The target is a dinitrogenase iron-molybdenum cofactor biosynthesis domain-containing protein from Ignavibacteriota; the sequence used may be one domain of it. Its family is associated with assembly of the metal cofactor of nitrogenase.

Target sequence: MKLLAIPNFGERISPRLDYAESLHLITVEENSVIKKETIKIIPHNLLDRINLIIGLKPNVVICDGLSDLIYNKLTENKIEVIPWIHGSVNEIIEKYLNGDIQVKATKI

The binder is a nanobody, a single antibody domain that meets its target mainly through three loops, CDR1 to CDR3. Residues of both chains are numbered in order along the sequences shown.

Starting nanobody: QVQLQESGGGLVQAGGSLRLSCAASGSISSIDDMGWYRQAPGKQREFVAISSDGEPYYAGSVKGRFTISRDNAKNTVYLQMNSLEPEDTAVYYCNVLAGRRDYWGQGTQVTVSA

Nothing described here was made or tested in a laboratory: the structures and the binding effects alike are computed.

The site is mostly loop. Target Phe9, Pro15 and Tyr19 offer greasy or aromatic surface, Arg12 and Arg16 bring positive charge, and Asp18, Asp64 and Asp68 bring negative charge. Gly65, Leu66, Ser67 and Trp84 complete the central part, with His44 and Asn45 at an edge. In the starting model, binder Leu97 in CDR3 sat among target Arg16, Gly65, Leu66, Ser67 and Trp84, while binder Asp102 formed a salt bridge with target Arg16. CDR2 covered Phe9, Pro15 and Arg16, and CDR1 reached Arg16 and Trp84. Each step below was compared with the template, meaning the best design so far.

The first step made the edit R100K in CDR3. Arg100 lay against target Asp68, and the two backbones shared a hydrogen bond. Seemingly, the R100K variant's affinity for the target was far lower than the template's, so the template stayed. The model gave no dependable placement for the variant, leaving no new contacts to read. Lysine keeps the positive charge, so charge alone does not account for the predicted loss.

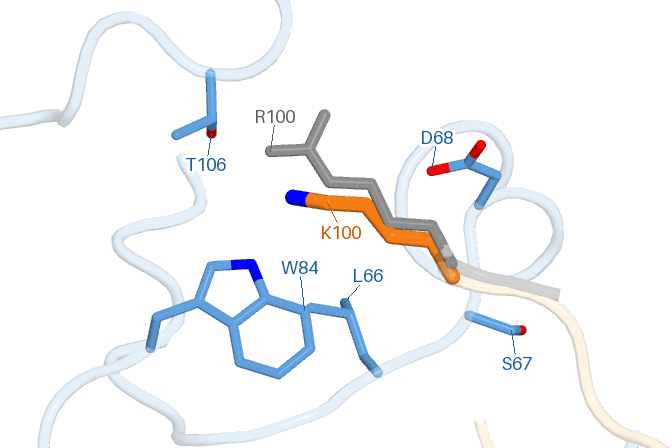
R100K beside target Leu66, Ser67, Asp68, Trp84 and Thr106, with the old side chain in gray, the new one in orange and the target's residues in blue. The close-ups each come from a single predicted structure, whose polar contacts are dashed; the text goes by what most predictions agree on, which may be fewer bonds.

The next edit, N95E, was also in CDR3, where Asn95 hydrogen-bonded to target Arg16. N95E, when placed in the template, was predicted to shift binding unfavorably, and it was not kept. Again the modelled placement was too uncertain to interpret. A negative charge might have been expected to suit Arg16, so the longer side chain may simply have fitted poorly.

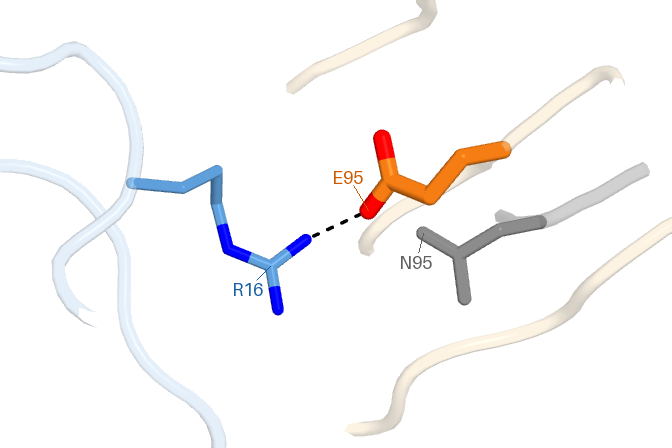
N95E and target Arg16.

Two edits then came together: D33N in CDR1 and Y58F in CDR2. Asp33 rested against target Arg16, while Tyr58 only grazed Phe9. From what the model says, the pair likely had no real effect on binding, and the template was unchanged. Asn33 made only marginal contact with Pro15 and Arg16, and Phe58 still just brushed Phe9. Elsewhere, the side chain of binder Tyr57 gained a hydrogen bond to the backbone of target Ile13. Asp33 had formed no salt bridge with Arg16, which may be why losing its charge cost little.

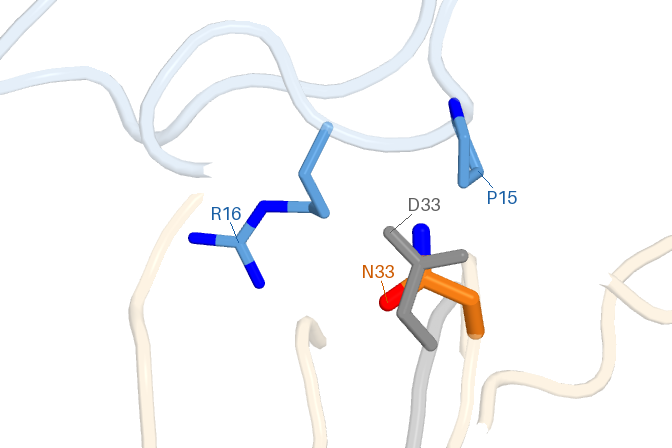
D33N beside target Pro15 and Arg16.

The following step joined S30T in CDR1 to Y57R in CDR2. Ser30 had no steady contact with the target; Tyr57 lay on Phe9 and Pro15. So, the variant versus the template: it was predicted to bind much weaker, and the template stayed. No reliable placement emerged. Arginine would bring positive charge to a greasy patch that has target Arg12 and Arg16 nearby, a plausible source of trouble, but the step does not separate the two edits.

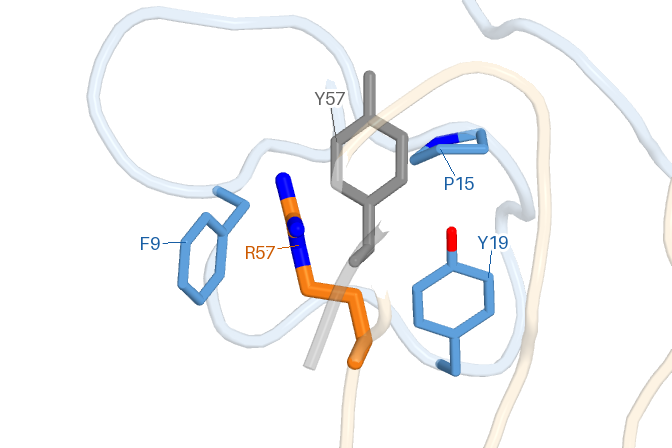
Y57R beside target Phe9, Pro15 and Tyr19.

Y57R was then combined with R100G. Tyr57 covered Phe9 and Pro15 as before, and Arg100 held its place against target Asp68. Seemingly, this variant's affinity was far lower than the template's, and neither edit was carried forward. Its placement was too unsure to show what replaced the old contacts. Glycine removes the whole Arg100 side chain, so either edit, or both, could be responsible.

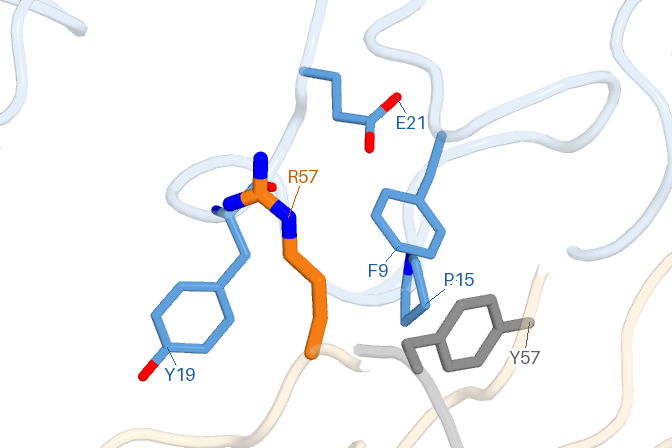
Y57R beside target Phe9, Pro15, Tyr19 and Glu21.

Y57L tested a greasy residue at the same CDR2 position, again replacing the tyrosine that lay on target Phe9 and Pro15. Placed in the template, Y57L was predicted to leave binding about where it was, and the template did not change. Leu57 rested on the same two residues. Its greasy side chain probably supplied much the same cover as the tyrosine ring.

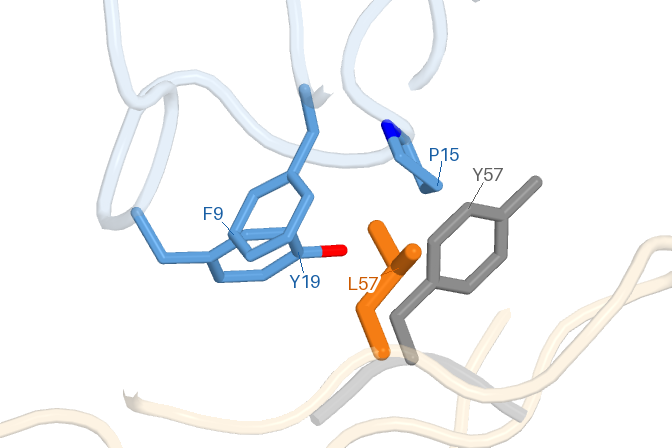
Y57L beside target Phe9, Pro15 and Tyr19.

Next came D33Y in CDR1 with P56G in CDR2. Asp33 touched target Arg16, and Pro56 had no steady contact. From what the model says, the pair likely enhanced binding, and it became the new template. Tyr33 spread over target Pro15, Arg16 and Trp84 and hydrogen-bonded to Asp64. Binder Ser52 also came to rest on Pro15. A large aromatic side chain with a polar hydroxyl seems suited to this mixed surface, though P56G, which made no contact of its own, was not tested separately.

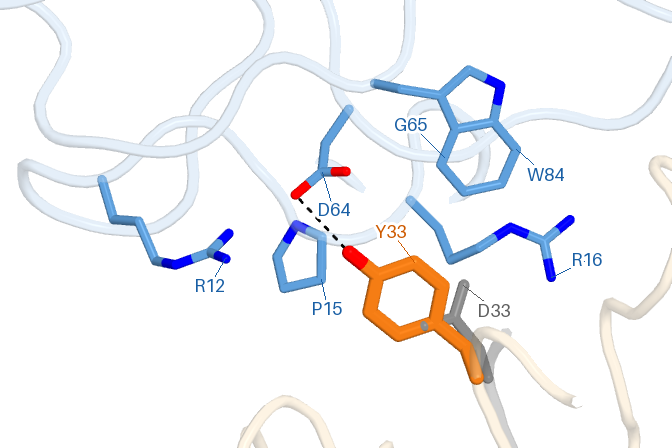
D33Y beside target Arg12, Pro15, Arg16, Asp64, Gly65 and Trp84.

R100L returned to CDR3. In the new template, Arg100 had a salt bridge with target Asp68 and a side-chain hydrogen bond to the backbone of Thr106, besides its backbone bond with Asp68. So, the R100L variant versus the template: it was predicted to bind weaker, and it was set aside. Leu100 kept the backbone bond and touched Asp68 and Trp84, but an uncharged side chain cannot replace the salt bridge, which probably explains the loss.

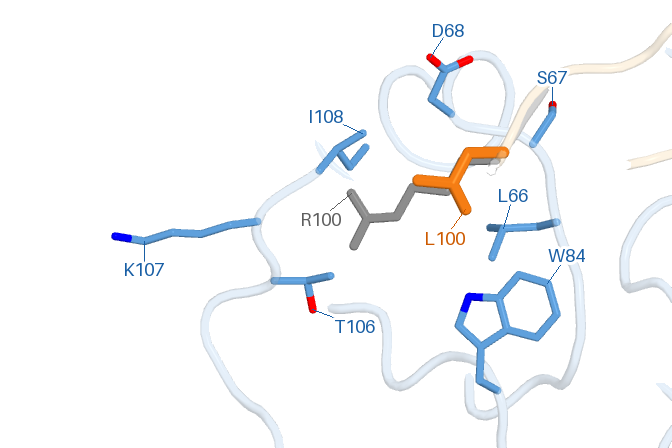
R100L beside target Leu66, Ser67, Asp68, Trp84, Thr106, Lys107 and Ile108.

The same edit was then paired with a neighbor, as G99V and R100L. Gly99 had no steady target contact, and Arg100 held Asp68 and the backbone of Thr106 as just described. Seemingly, the double variant's affinity was lower than the template's, so the template stayed. Val99 found no steady contact either, and Leu100 again met Asp68 and Trp84 without a salt bridge. The missing charge pair remains the likeliest reason.

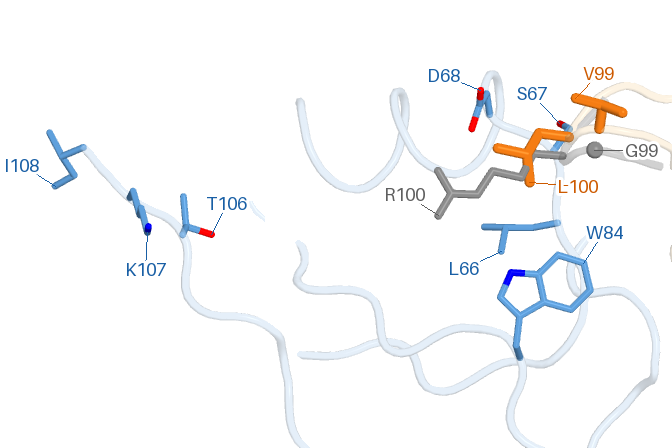
G99V and R100L beside target Leu66, Ser67, Asp68, Trp84, Thr106, Lys107 and Ile108.

I50F enlarged a CDR2 side chain that sat against target Arg16 and Tyr19. Placed in the template, I50F was predicted to shift binding unfavorably, and it was dropped. Phe50 kept both contacts and added Pro15, while binder Tyr33 gained Gly65 and Ser52 lost Pro15. More contact did not mean a better prediction here; the bulkier ring may have crowded its surroundings.

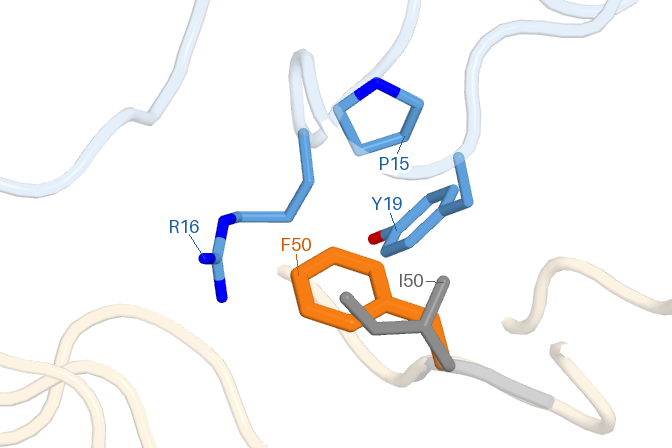
I50F beside target Pro15, Arg16 and Tyr19.

L97V shortened the CDR3 residue set among target Arg16, Gly65, Leu66, Ser67 and Trp84. From what the model says, L97V likely diminished binding severely, and the template held. The variant had no trustworthy placement. Valine is also greasy, so the probable problem is its smaller size, which would leave this central spot less well filled.

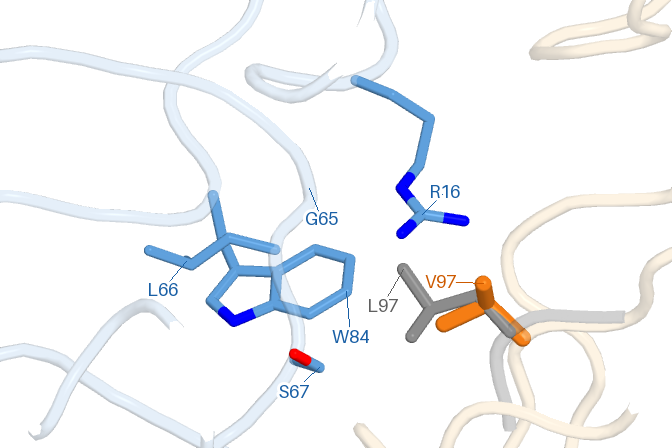
L97V, laid onto the template's pose, beside target Arg16, Gly65, Leu66, Ser67 and Trp84.

Y57L was tried again, now in the template carrying Tyr33 and Gly56. Here Tyr57 covered target Phe9, Arg12 and Pro15 and hydrogen-bonded to Arg12. So, the Y57L variant versus the template: it was predicted to bind tighter, and it became the new template. Leu57 stayed on Phe9 and Pro15 but gave up Arg12. Elsewhere, Tyr33 touched Asp64, Tyr37 hydrogen-bonded to Asp18 and Gln44 met His44, while Ser52 lost Pro15 and Asn95 lost its bond to Arg16. Leucine suits the greasy patch, but with so many shifts the contacts do not settle why it helped here and not earlier.

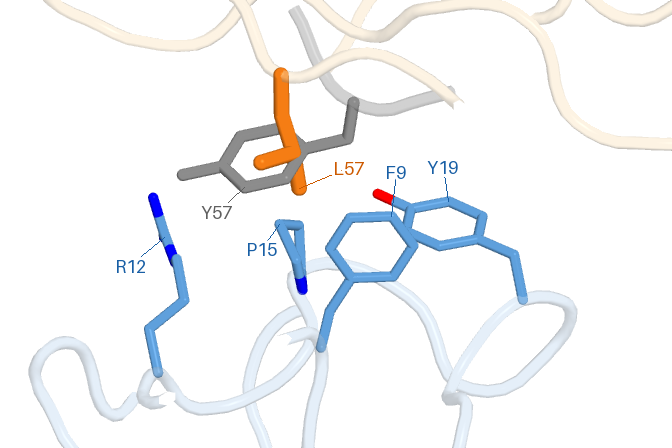
Y57L beside target Phe9, Arg12, Pro15 and Tyr19.

I50T went the other way from phenylalanine, replacing an isoleucine that now touched target Pro15, Arg16 and Tyr19. Seemingly, the I50T variant's affinity was higher than the template's, and the edit was carried forward. Thr50 kept only the contact with Tyr19. Together with I50F, this suggests that a smaller side chain fits better here, even with fewer contacts.

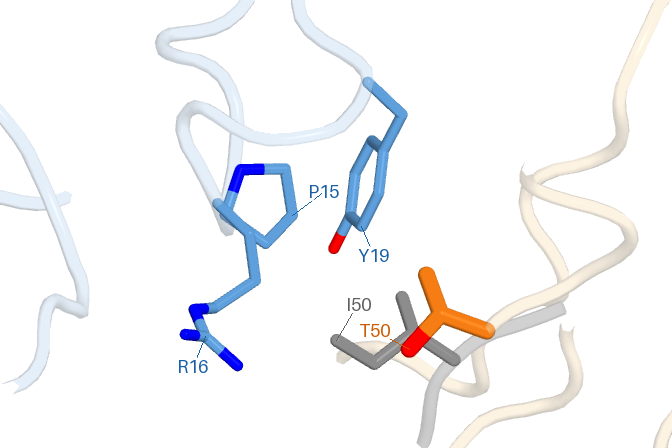
I50T beside target Pro15, Arg16 and Tyr19.

D102Y replaced the CDR3 aspartate that formed a salt bridge with target Arg16. Placed in the template, D102Y was predicted to shift binding very unfavorably, and it was rejected. The model offered no firm placement for it. Tyrosine has no negative charge to pair with Arg16, the simplest explanation for the loss.

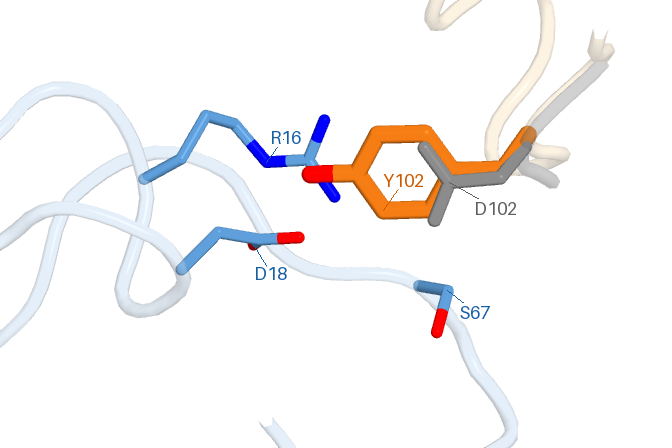
D102Y, laid onto the template's pose, beside target Arg16, Asp18 and Ser67.

R101K changed a CDR3 residue that only skimmed target Ser67. From what the model says, R101K likely had almost no effect on binding, and the template stayed. Lys101 skimmed Ser67 in the same way. With the charge kept and so little contact at stake, a neutral result is unsurprising.

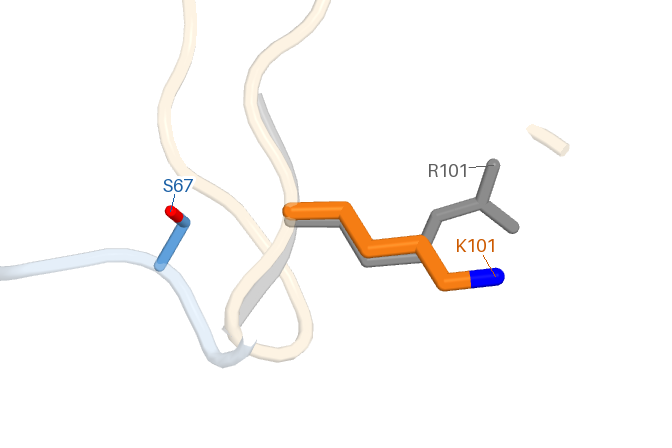
R101K and target Ser67.

I28V in CDR1 and S52Y in CDR2 were made together. Ile28 had no steady target contact, while Ser52 hydrogen-bonded to target Arg12. So, the double variant versus the template: it was predicted to bind tighter, and both edits entered the new template. Tyr52 lay over Arg12 and Pro15 and hydrogen-bonded to Asp64, and Asn95 regained its bond to Arg16. Val28 still touched nothing steadily. The larger aromatic residue probably did most of the work, though the pair was not split.

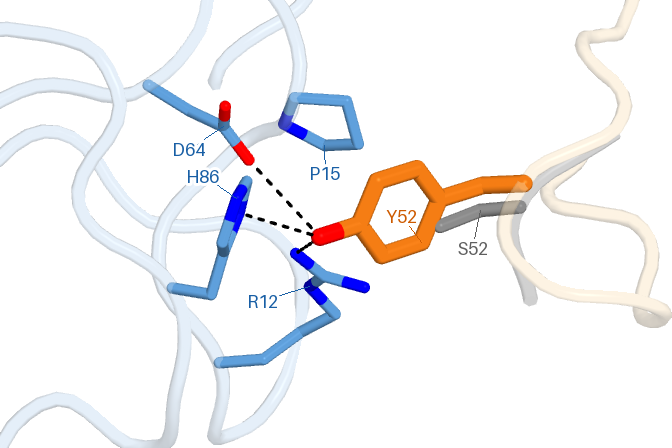
S52Y beside target Arg12, Pro15, Asp64 and His86.

D102V again removed the aspartate paired with target Arg16, this time for a small greasy residue. Seemingly, the D102V variant's affinity was far lower than the template's, so the template stayed. Its placement was also unresolved. Valine, like tyrosine, cannot supply the negative charge.

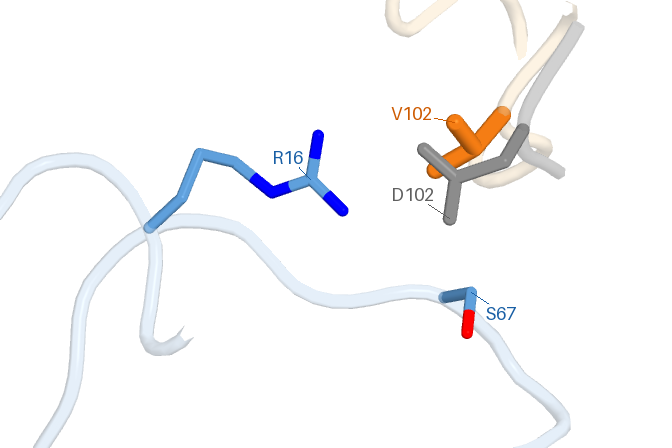
D102V, laid onto the template's pose, beside target Arg16 and Ser67.

The overall best was therefore the template with I28V, D33Y, I50T, S52Y, P56G and Y57L, predicted to bind far better than the starting nanobody.

Final nanobody: QVQLQESGGGLVQAGGSLRLSCAASGSVSSIDYMGWYRQAPGKQREFVATSYDGEGLYAGSVKGRFTISRDNAKNTVYLQMNSLEPEDTAVYYCNVLAGRRDYWGQGTQVTVSA

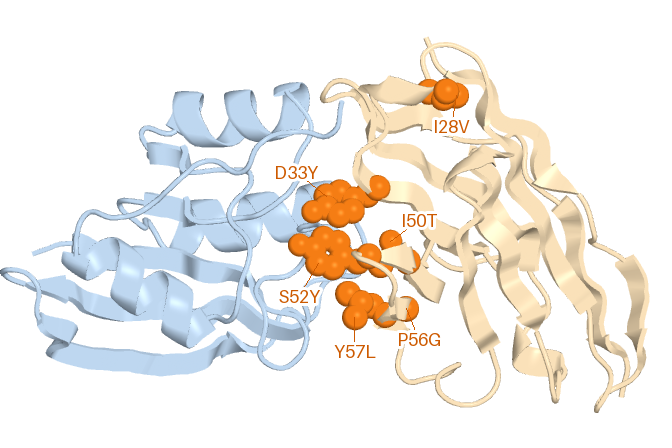
The whole final complex, with the target in pale blue, the binder in pale orange and the side chains that differ from the start as orange spheres.

What this target wants, as far as the predictions go, is a firm CDR3 anchor with well-matched side chains around it. Position 102 favors aspartate opposite target Arg16; both uncharged replacements were predicted to be far worse. Position 97 favors leucine, since even valine fell well short. Position 100 favors arginine facing Asp68: leucine lost the salt bridge, and lysine did poorly although it kept the charge. Asparagine at 95 was preferred to glutamate, despite Arg16 being its partner.

Around that anchor, the predictions favor tyrosine at 33 and 52, where a broad ring can cover Pro15 and an arginine while the side chain hydrogen-bonds to Asp64. Both came with a second edit, so the credit is not fully isolated. Position 57 favors a greasy side chain over Phe9 and Pro15; leucine ranged from neutral to helpful depending on the template, and arginine appeared only in pairs that did badly. Position 50 favors something small, such as threonine, over a bulky ring. The main things to avoid are losing the charges at 100 and 102, trimming Leu97, and judging an edit by its number of contacts alone.